Side-chain replacements in a minibinder against RidA

The target is the enamine deaminase RidA from Winogradskyella sediminis.

Target sequence: MRPEVEKAYGYSHAVKIGNSIKISGAVSMDDKGNPTAIGDIEQQIKNCYDDLEKILNHYGCTFDDVIKEDIFTTDMAQMLEKSAYRAEIYKNGFPTGSWLEVKRLALPEFLVEIELEAHKVE

Starting binder sequence: GGDSMTYEELKKKLSSESMQRVIKKADELIKELNLPEEFVDEQVTRQYQEGKAAGYSEETAEPYAQVMLLELLVNIKKERENQ

Predicted structure:
């Protein structure tokens, strides 16, 4: 379900404008759109990047093409403390971006949401 | 002005397994890039003070400084490789 929903819906949440790809925020969810890794921000971070990788690859991009990353979290201290996986994602360079603490995300089980912009000159 | 923090002091405040992985990568880059201790300490102080200025508690400002240091180090390496 989620590969089918994400494929059709991921196109609607990702827009290509010239050489720029704008990707709507990823959250930790299963193929039916239900929250996953509840209470586990580190696993939610990993799940976000798994989804973002699929979207980037659909557009012929990798994380090396990401120029901006915005991170939204309900717990900044835990997000920062559990963020080591990002170094594996951006081992060749970190994008610019912002880290924002918010009162809540779309569902209370979501502890983190990650939104990317990529750029690739063909 | 304001509170300074050396990188050695910062590392002592960060005990989680996740932060130890970040510290390990940062230490490797500092050695690889042959960066002076004073430069690293200045960057740690700057990032810590920025976190505090943004309203972060000590609990948040400390990992913030470490994460921002790592990102800077990775990007310095990238910049040197592109020259």
């Amino acid at each position: 379900m989620r590969p089918e929903v994400e494929k059709a819906y991921g196109y609607s949440h990702a827009v290509k404008i010239g050489n720029s790809i704008k990707i709507s925020g990823a959250v930790s969810m299963d193929d039916k759109g239900n929250p996953t890794a509840i209470g586990d921000i580190e696993q939610q971070i990993k799940n976000c990047y798994d989804d973002l990788e699929k979207i980037l690859n659909h557009y012929g991009c990798t994380f090396d093409d990401v120029i901006k990353e915005d991170i939204f979290t309900t717990d900044m201290a835990q997000m920062l403390e559990k963020s080591a996986y990002r170094a594996e994602i951006y081992k060749n360079g970190f994008p610019t971006g912002s880290w924002l603490e918010v009162k809540r995300l779309a569902l209370p089980e979501f502890l983190v949401e990650i939104e990317l912009e990529a750029h690739k000159v063909e | 002005g304001g509170d300074s923090m050396t990188y050695e002091e910062l590392k002592k405040k960060l005990s989680s397994e996740s932060m130890q992985r970040v510290i390990k990568k940062a230490d490797e880059l500092i050695k690889e890039l042959n960066l002076p201790e004073e430069f690293v300490d200045e960057q740690v102080t700057r990032q810590y003070q920025e976190g505090k200025a943004a309203g972060y508690s000590e609990e948040t400002a400390e990992p913030y400084a470490q994460v921002m240091l790592l990102e800077l180090l990775v990007n310095i390496k990238k910049e040197r490789e592109n020259q």

All structures and binding effects described here are computed, and none has been measured.

The first design makes the replacement V74M in the binder's fourth helix, where the valine rests against the target's loop residues G93 and F94. Predicted affinity falls far below that of the starting design, which remains the current lead. The variant cannot be placed reliably on the target. Methionine is also hydrophobic, but it is longer and more flexible, and this spot may suit only a compact side chain.

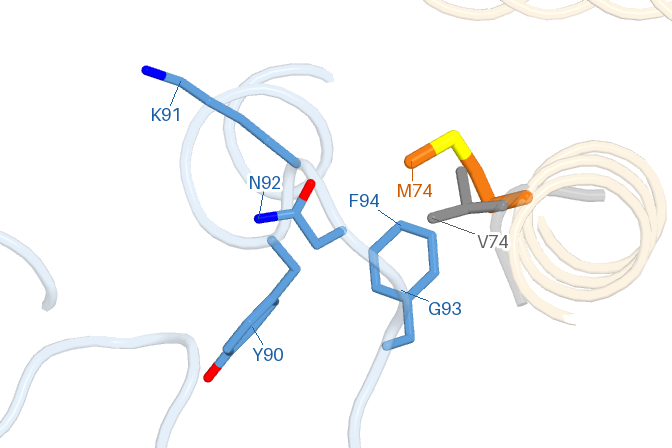
V74M beside target residues Y90 to F94, with the old side chain in gray, the new one in orange and the target's residues in blue. Here and below, any dashes link polar atoms that lie close in one sampled model; the text goes by what most predictions agree on, which may be fewer bonds.

V67W alters the same binder helix, at a valine touching the target's L80 and W99. Under this variant, interaction with the target is predicted to be favored, and it becomes the current lead. The tryptophan keeps both contacts, reaches the target's S83, A84, R86, A87 and F94, and hydrogen bonds to S83 and the L80 backbone. Nearby contacts shift, and the binder's N75 loses a hydrogen bond. The large ring probably fills space that valine left empty, while adding an NH donor.

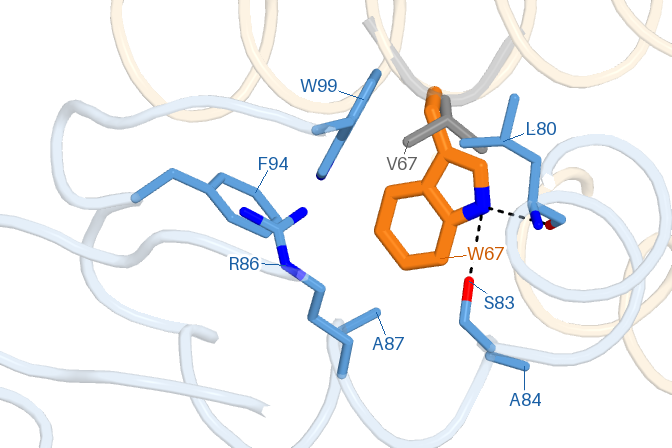
V67W with target residues L80, S83, A84, R86, A87, F94 and W99.

Next come S18D and V74S together. S18, in the binder's second helix, hydrogen bonds to the target backbone at E81 and A84 and touches K82, while V74 leans on the target's F94. For this pair, the computed verdict is strongly unfavorable. No dependable binding arrangement emerges. Serine would give up hydrophobic contact with F94, but the effects of the two replacements cannot be separated here.

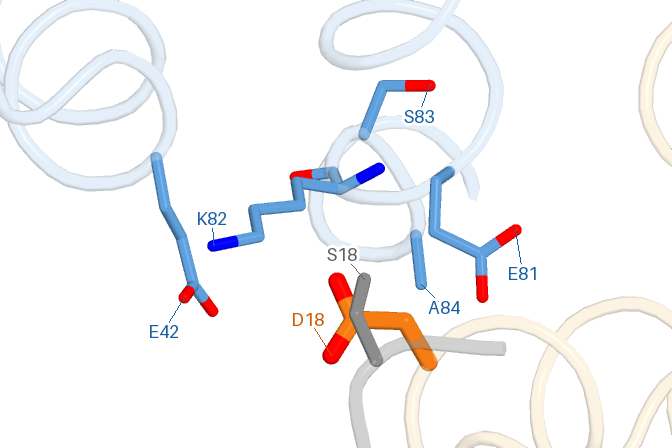
S18D with target residues E42 and E81 to A84.

S18D now appears with P63M, which replaces a proline in the binder's fourth helix that touches the target's L80 and E81. Compared with the current lead, the pair produces tighter predicted binding, and both replacements are carried forward. D18 trades the serine's hydrogen bonds for a salt bridge to the target's K82, though it lies near the like charges of E42 and E81. M63 extends to the target's A77, and the binder's N75 regains its hydrogen bond to the target's F94 backbone. Methionine may offer a fuller fit and a more regular helix, but neither replacement can be credited alone. Since D18 is tolerated here, V74S is the likelier cause of the previous loss.

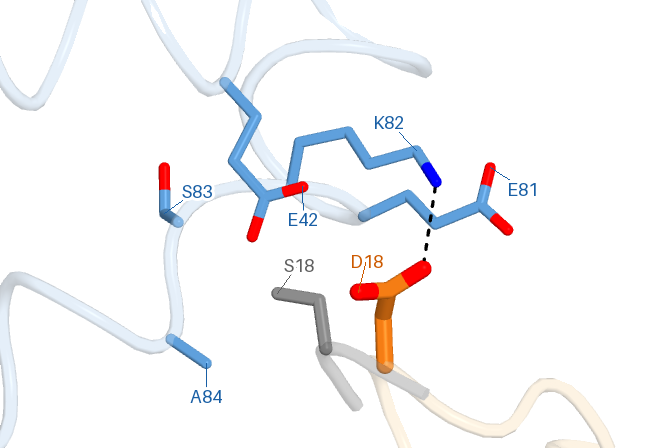
S18D, from the design that includes P63M, with target residues E42 and E81 to A84.

N34G falls in a binder loop, at an asparagine with no lasting target contact. The modelled interface becomes neither appreciably stronger nor weaker, so the current lead keeps N34. Glycine makes no steady contact either, which probably explains why the change matters so little.

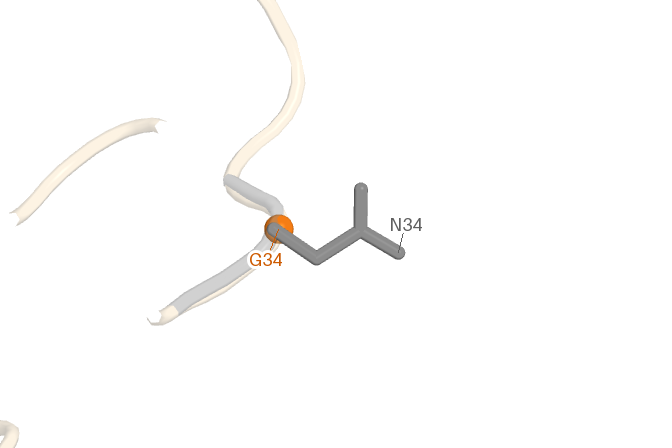
N34G, with no target residue near enough to be drawn.

The next design combines M19N and K78H. M19, in the binder's second helix, lies against the target's E81, and K78, in the fourth, only grazes the target's N92 and G93. Predicted binding goes down sharply, and the binder finds no reliable placement. Asparagine is shorter and more polar than methionine and may cover E81 poorly, although the histidine could also be responsible.

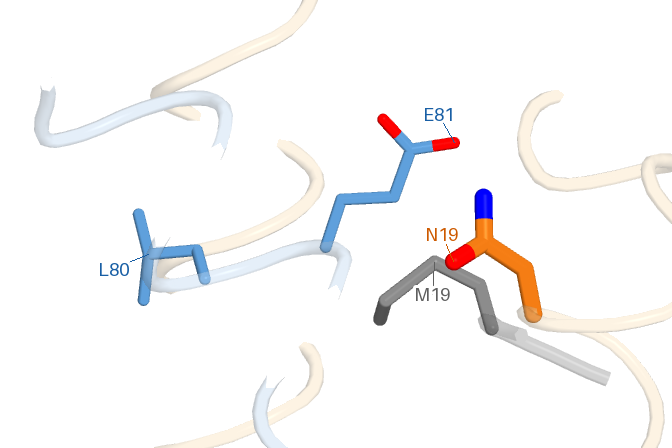
M19N overlaid on the earlier design's pose, with target residues L80 and E81.

T60W replaces a threonine in the binder's fourth helix that touches the target's A77. The variant's computed affinity is far lower than the current lead's. Its position on the target is uncertain, so no new contacts can be assigned. There may simply be too little room for a tryptophan against this target helix.

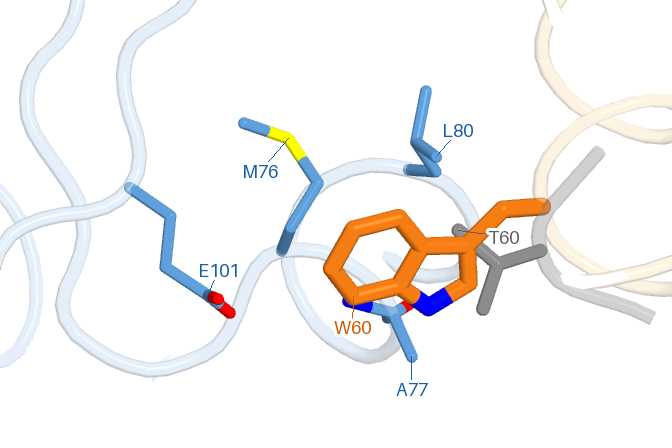
T60W with target residues M76, A77, L80 and E101.

E71K and K78V both lie in the binder's fourth helix. E71 forms a salt bridge with the target's R86 and touches F94, while K78 brushes the target's N92 and G93. Under this variant, the interaction is predicted to be heavily disfavored, and no trustworthy complex forms. Reversing the charge at 71 would turn attraction to R86 into repulsion. That is a plausible cause, though K78V may contribute.

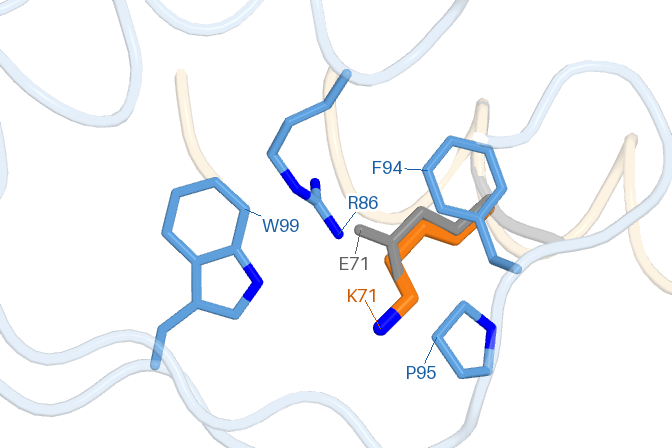
E71K overlaid on the earlier design's pose, with target residues R86, F94, P95 and W99.

W67S replaces the binder tryptophan that hydrogen bonds to the target's L80 backbone and contacts L80, S83, A84, R86 and F94. The predicted verdict is very unfavorable, with no settled placement for the binder. Serine is presumably too small and polar to cover this patch. Across serine, valine and tryptophan, the results suggest that the position rewards hydrophobic bulk.

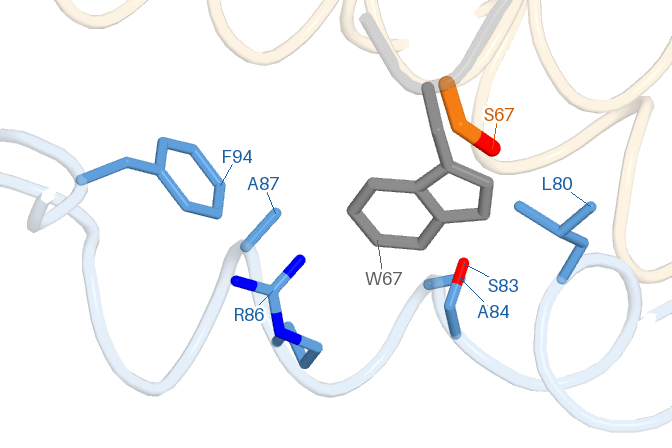
W67S with target residues L80, S83, A84, R86, A87 and F94.

N75H changes the asparagine in the binder's fourth helix that touches the target's F94 and hydrogen bonds to its backbone. Compared with the current lead, it produces much looser predicted binding. The histidine makes no steady target contact, and the binder's E59 comes close to the like charge of the target's E81. Histidine can form hydrogen bonds, but its ring apparently cannot reproduce the geometry of the asparagine amide.

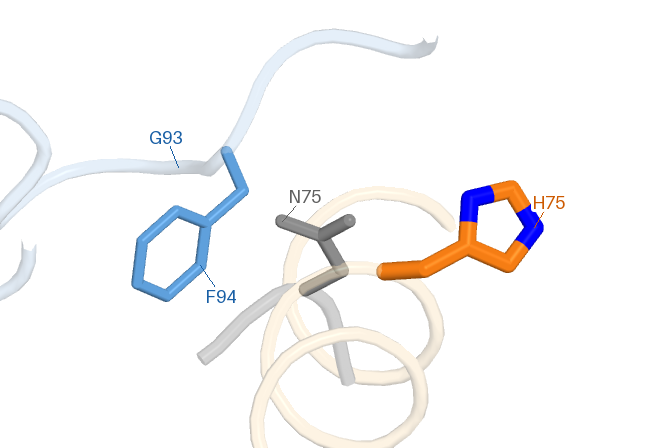
N75H with target residues G93 and F94.

M68V shortens a methionine in the binder's fourth helix that only skims W99, on a target strand. The interface is predicted to become stronger, and this design becomes the current lead. V68 sits against W99, and the binder's Y64 and E71 now touch that ring too. A compact side chain probably lets this stretch of helix settle closer, so a smaller residue can yield more contact.

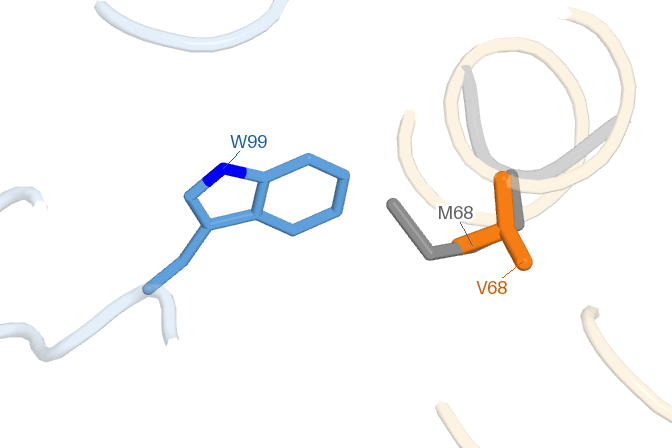
M68V with target residue W99.

V22R and Y64R introduce arginines into the binder's second and fourth helices, where V22 touches the target's A84 and Y64 touches its W99. Computed binding drops steeply, and the variant has no credible position on the target. Both replacements put a long, charged side chain against a largely nonpolar partner, and either could account for the loss.

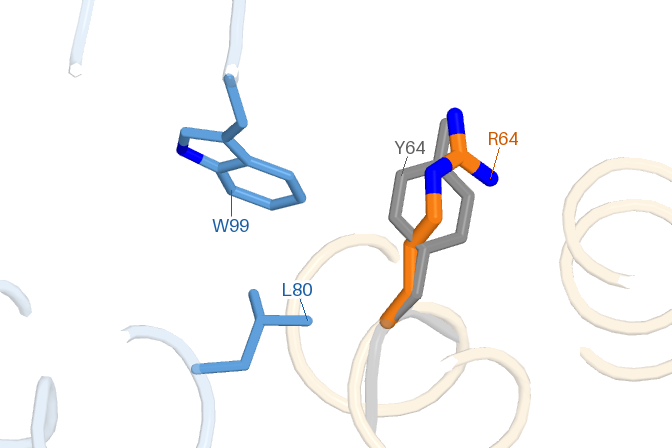
Y64R overlaid on the earlier design's pose, with target residues L80 and W99.

N75G removes the binder side chain that meets the target's F94 and bonds to its backbone. Predicted affinity decreases relative to the current lead, though less severely than in the histidine design. Glycine has no lasting target contact, and the binder's L70 now touches F94. The missing hydrogen bond is a likely cause, and glycine may also loosen the helix.

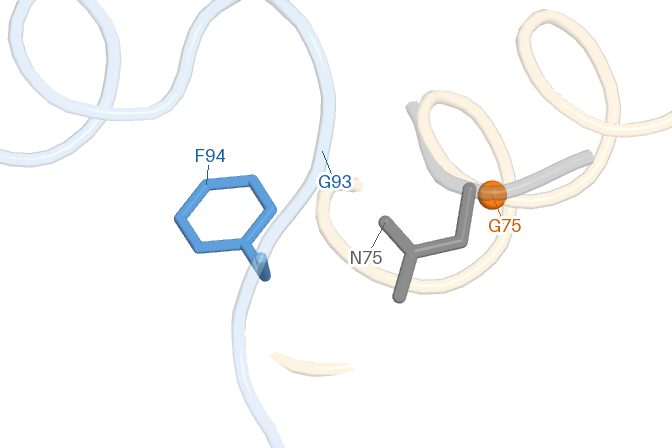
N75G with target residues G93 and F94.

D18V is paired with V74L. The binder's D18 makes a salt bridge to the target's K82 and sits near its acidic E42 and E81, while V74 contacts the target's G93 and F94. The interaction is expected to be strongly disfavored, and no reliable complex is found. Valine cannot keep the salt bridge, and leucine may fit poorly at 74, as methionine seemed to. Their separate contributions are unknown.

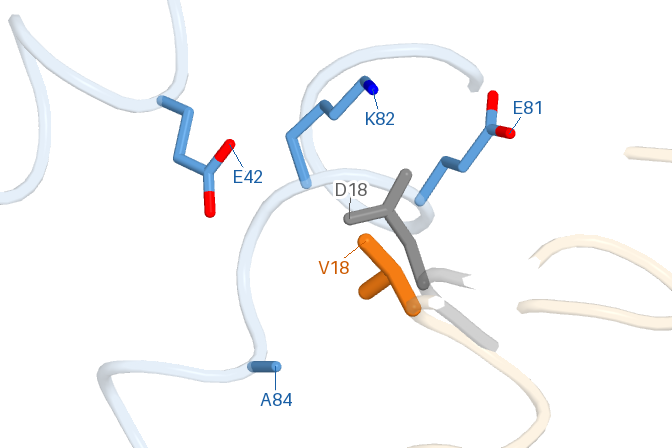
D18V overlaid on the earlier design's pose, with target residues E42, E81, K82 and A84.

D18Y and R21L replace two charged residues in the binder's second helix, which form salt bridges with the target's K82 and E42 respectively. The computed verdict on this pair is markedly unfavorable. Y18 hydrogen bonds to the target's E42 and touches E42, E81 and K82, but L21 only grazes A84, and the binder's M19 loses contact with E81. The new hydrogen bond probably cannot make up for the lost charge pairing, though neither replacement is tested alone.

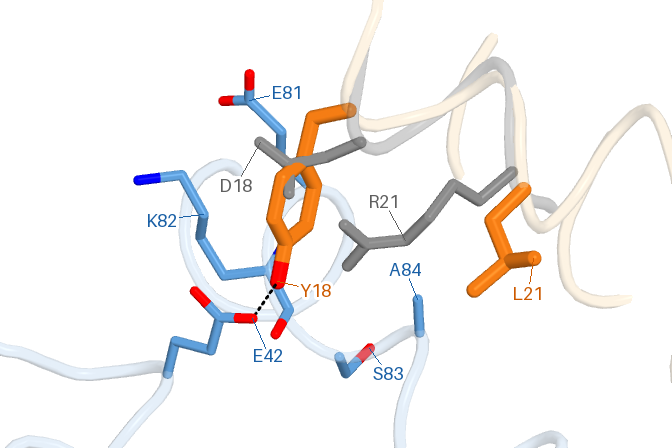
D18Y and R21L with target residues E42 and E81 to A84.

K78P replaces the binder lysine that lightly brushes the target's N92 and G93. On its own, it produces far looser predicted binding than the current lead. Proline makes no steady target contact, and the salt bridge from the binder's R21 to the target's E42 disappears. Losing the lysine's faint contacts hardly explains so large an effect. Proline lacks a backbone NH and may distort the fourth helix close to V74 and N75.

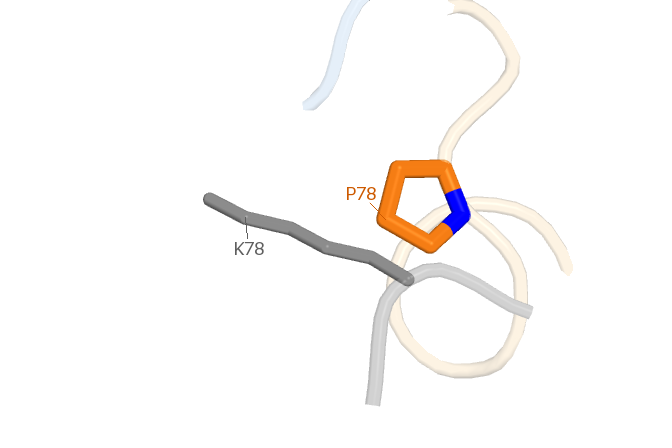
K78P, with the old binder overlaid on the new pose and no target residue near enough to be drawn.

M19F puts an aromatic ring in place of the binder methionine that lies against the target's E81. The modelled interface becomes weaker. F19 keeps that contact and reaches the target's L80, but the binder's D18 stops touching E81, and R21 loses its salt bridge to the target's E42. The rigid ring may nudge the second helix out of position, costing more than the added contact returns.

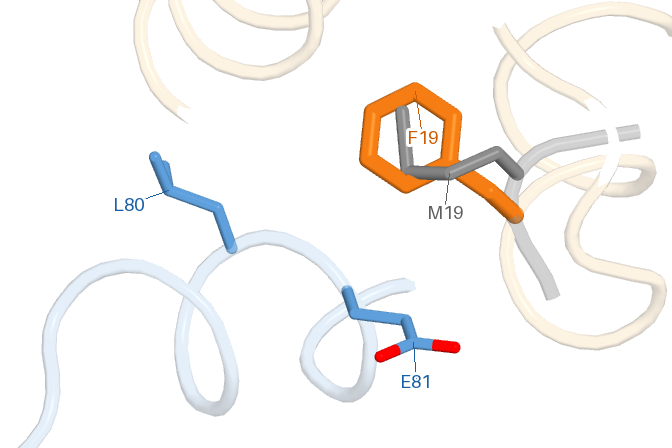
M19F with target residues L80 and E81.

N75R exchanges the binder asparagine that bonds to the target's F94 backbone for a long, charged residue. Predicted binding goes down substantially. Arginine finds no stable contact, and while the binder's L70 gains the target's F94, W67 loses the target's W99. Histidine, glycine and arginine all forfeit the same hydrogen bond, which suggests that asparagine's particular reach and shape matter here.

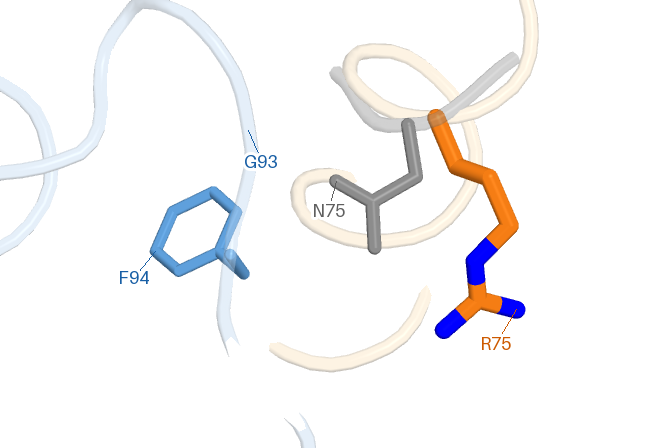
N75R with target residues G93 and F94.

K25I is combined with V74W. K25, in the binder's second helix, touches the target's A87, and V74 meets the target's G93 and F94. The variant's predicted affinity is greatly reduced relative to the current lead. I25 only skims A87. W74 spreads across the target loop from K91 to F94, and the binder's L70 gains F94, but D18 no longer rests against the target's E81 and K82. The bulky ring may shift the whole binder, although K25I could share the responsibility.

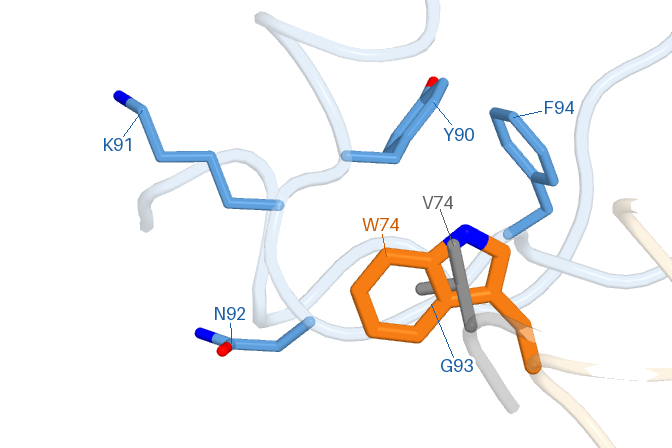
V74W with target residues Y90 to F94.

The best design overall is the current lead, which carries S18D, P63M, V67W and M68V. It is predicted to bind far better than the starting design, and its interface is modelled with confidence.

Final binder sequence: GGDSMTYEELKKKLSSEDMQRVIKKADELIKELNLPEEFVDEQVTRQYQEGKAAGYSEETAEMYAQWVLLELLVNIKKERENQ

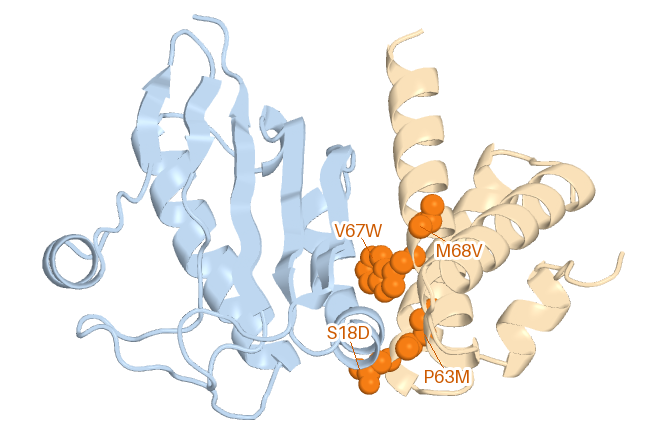
The whole final complex, with the target in pale blue, the binder in pale orange and the side chains that differ from the start as orange spheres.

Against this target, the predictions favor an interface built around the binder's fourth helix. Position 67 wants a large aromatic residue, with tryptophan spanning the target surface from L80 to F94 and W99 and hydrogen bonding to the L80 backbone. Position 68 does better with compact valine than with methionine, joining the binder's Y64 against the target's W99. At the target's G93 and F94, the predictions favor valine at binder position 74 and asparagine at 75 over every alternative tried. They also favor keeping a small residue such as threonine at binder position 60, next to the target's A77, and the flexible methionine at 19, against its E81.

The remaining preferences come from paired replacements and are less certain. They favor methionine at binder position 63, uncharged residues at 22 and 64, and complementary charges, with the binder's D18, R21 and E71 facing the target's K82, E42 and R86 respectively. The predictions argue against shrinking the binder's W67, adding bulk at 19, 60 or 74, giving up the hydrogen bond at 75, or placing proline at 78. Added contact appears to help only when the rest of the interface can stay well seated.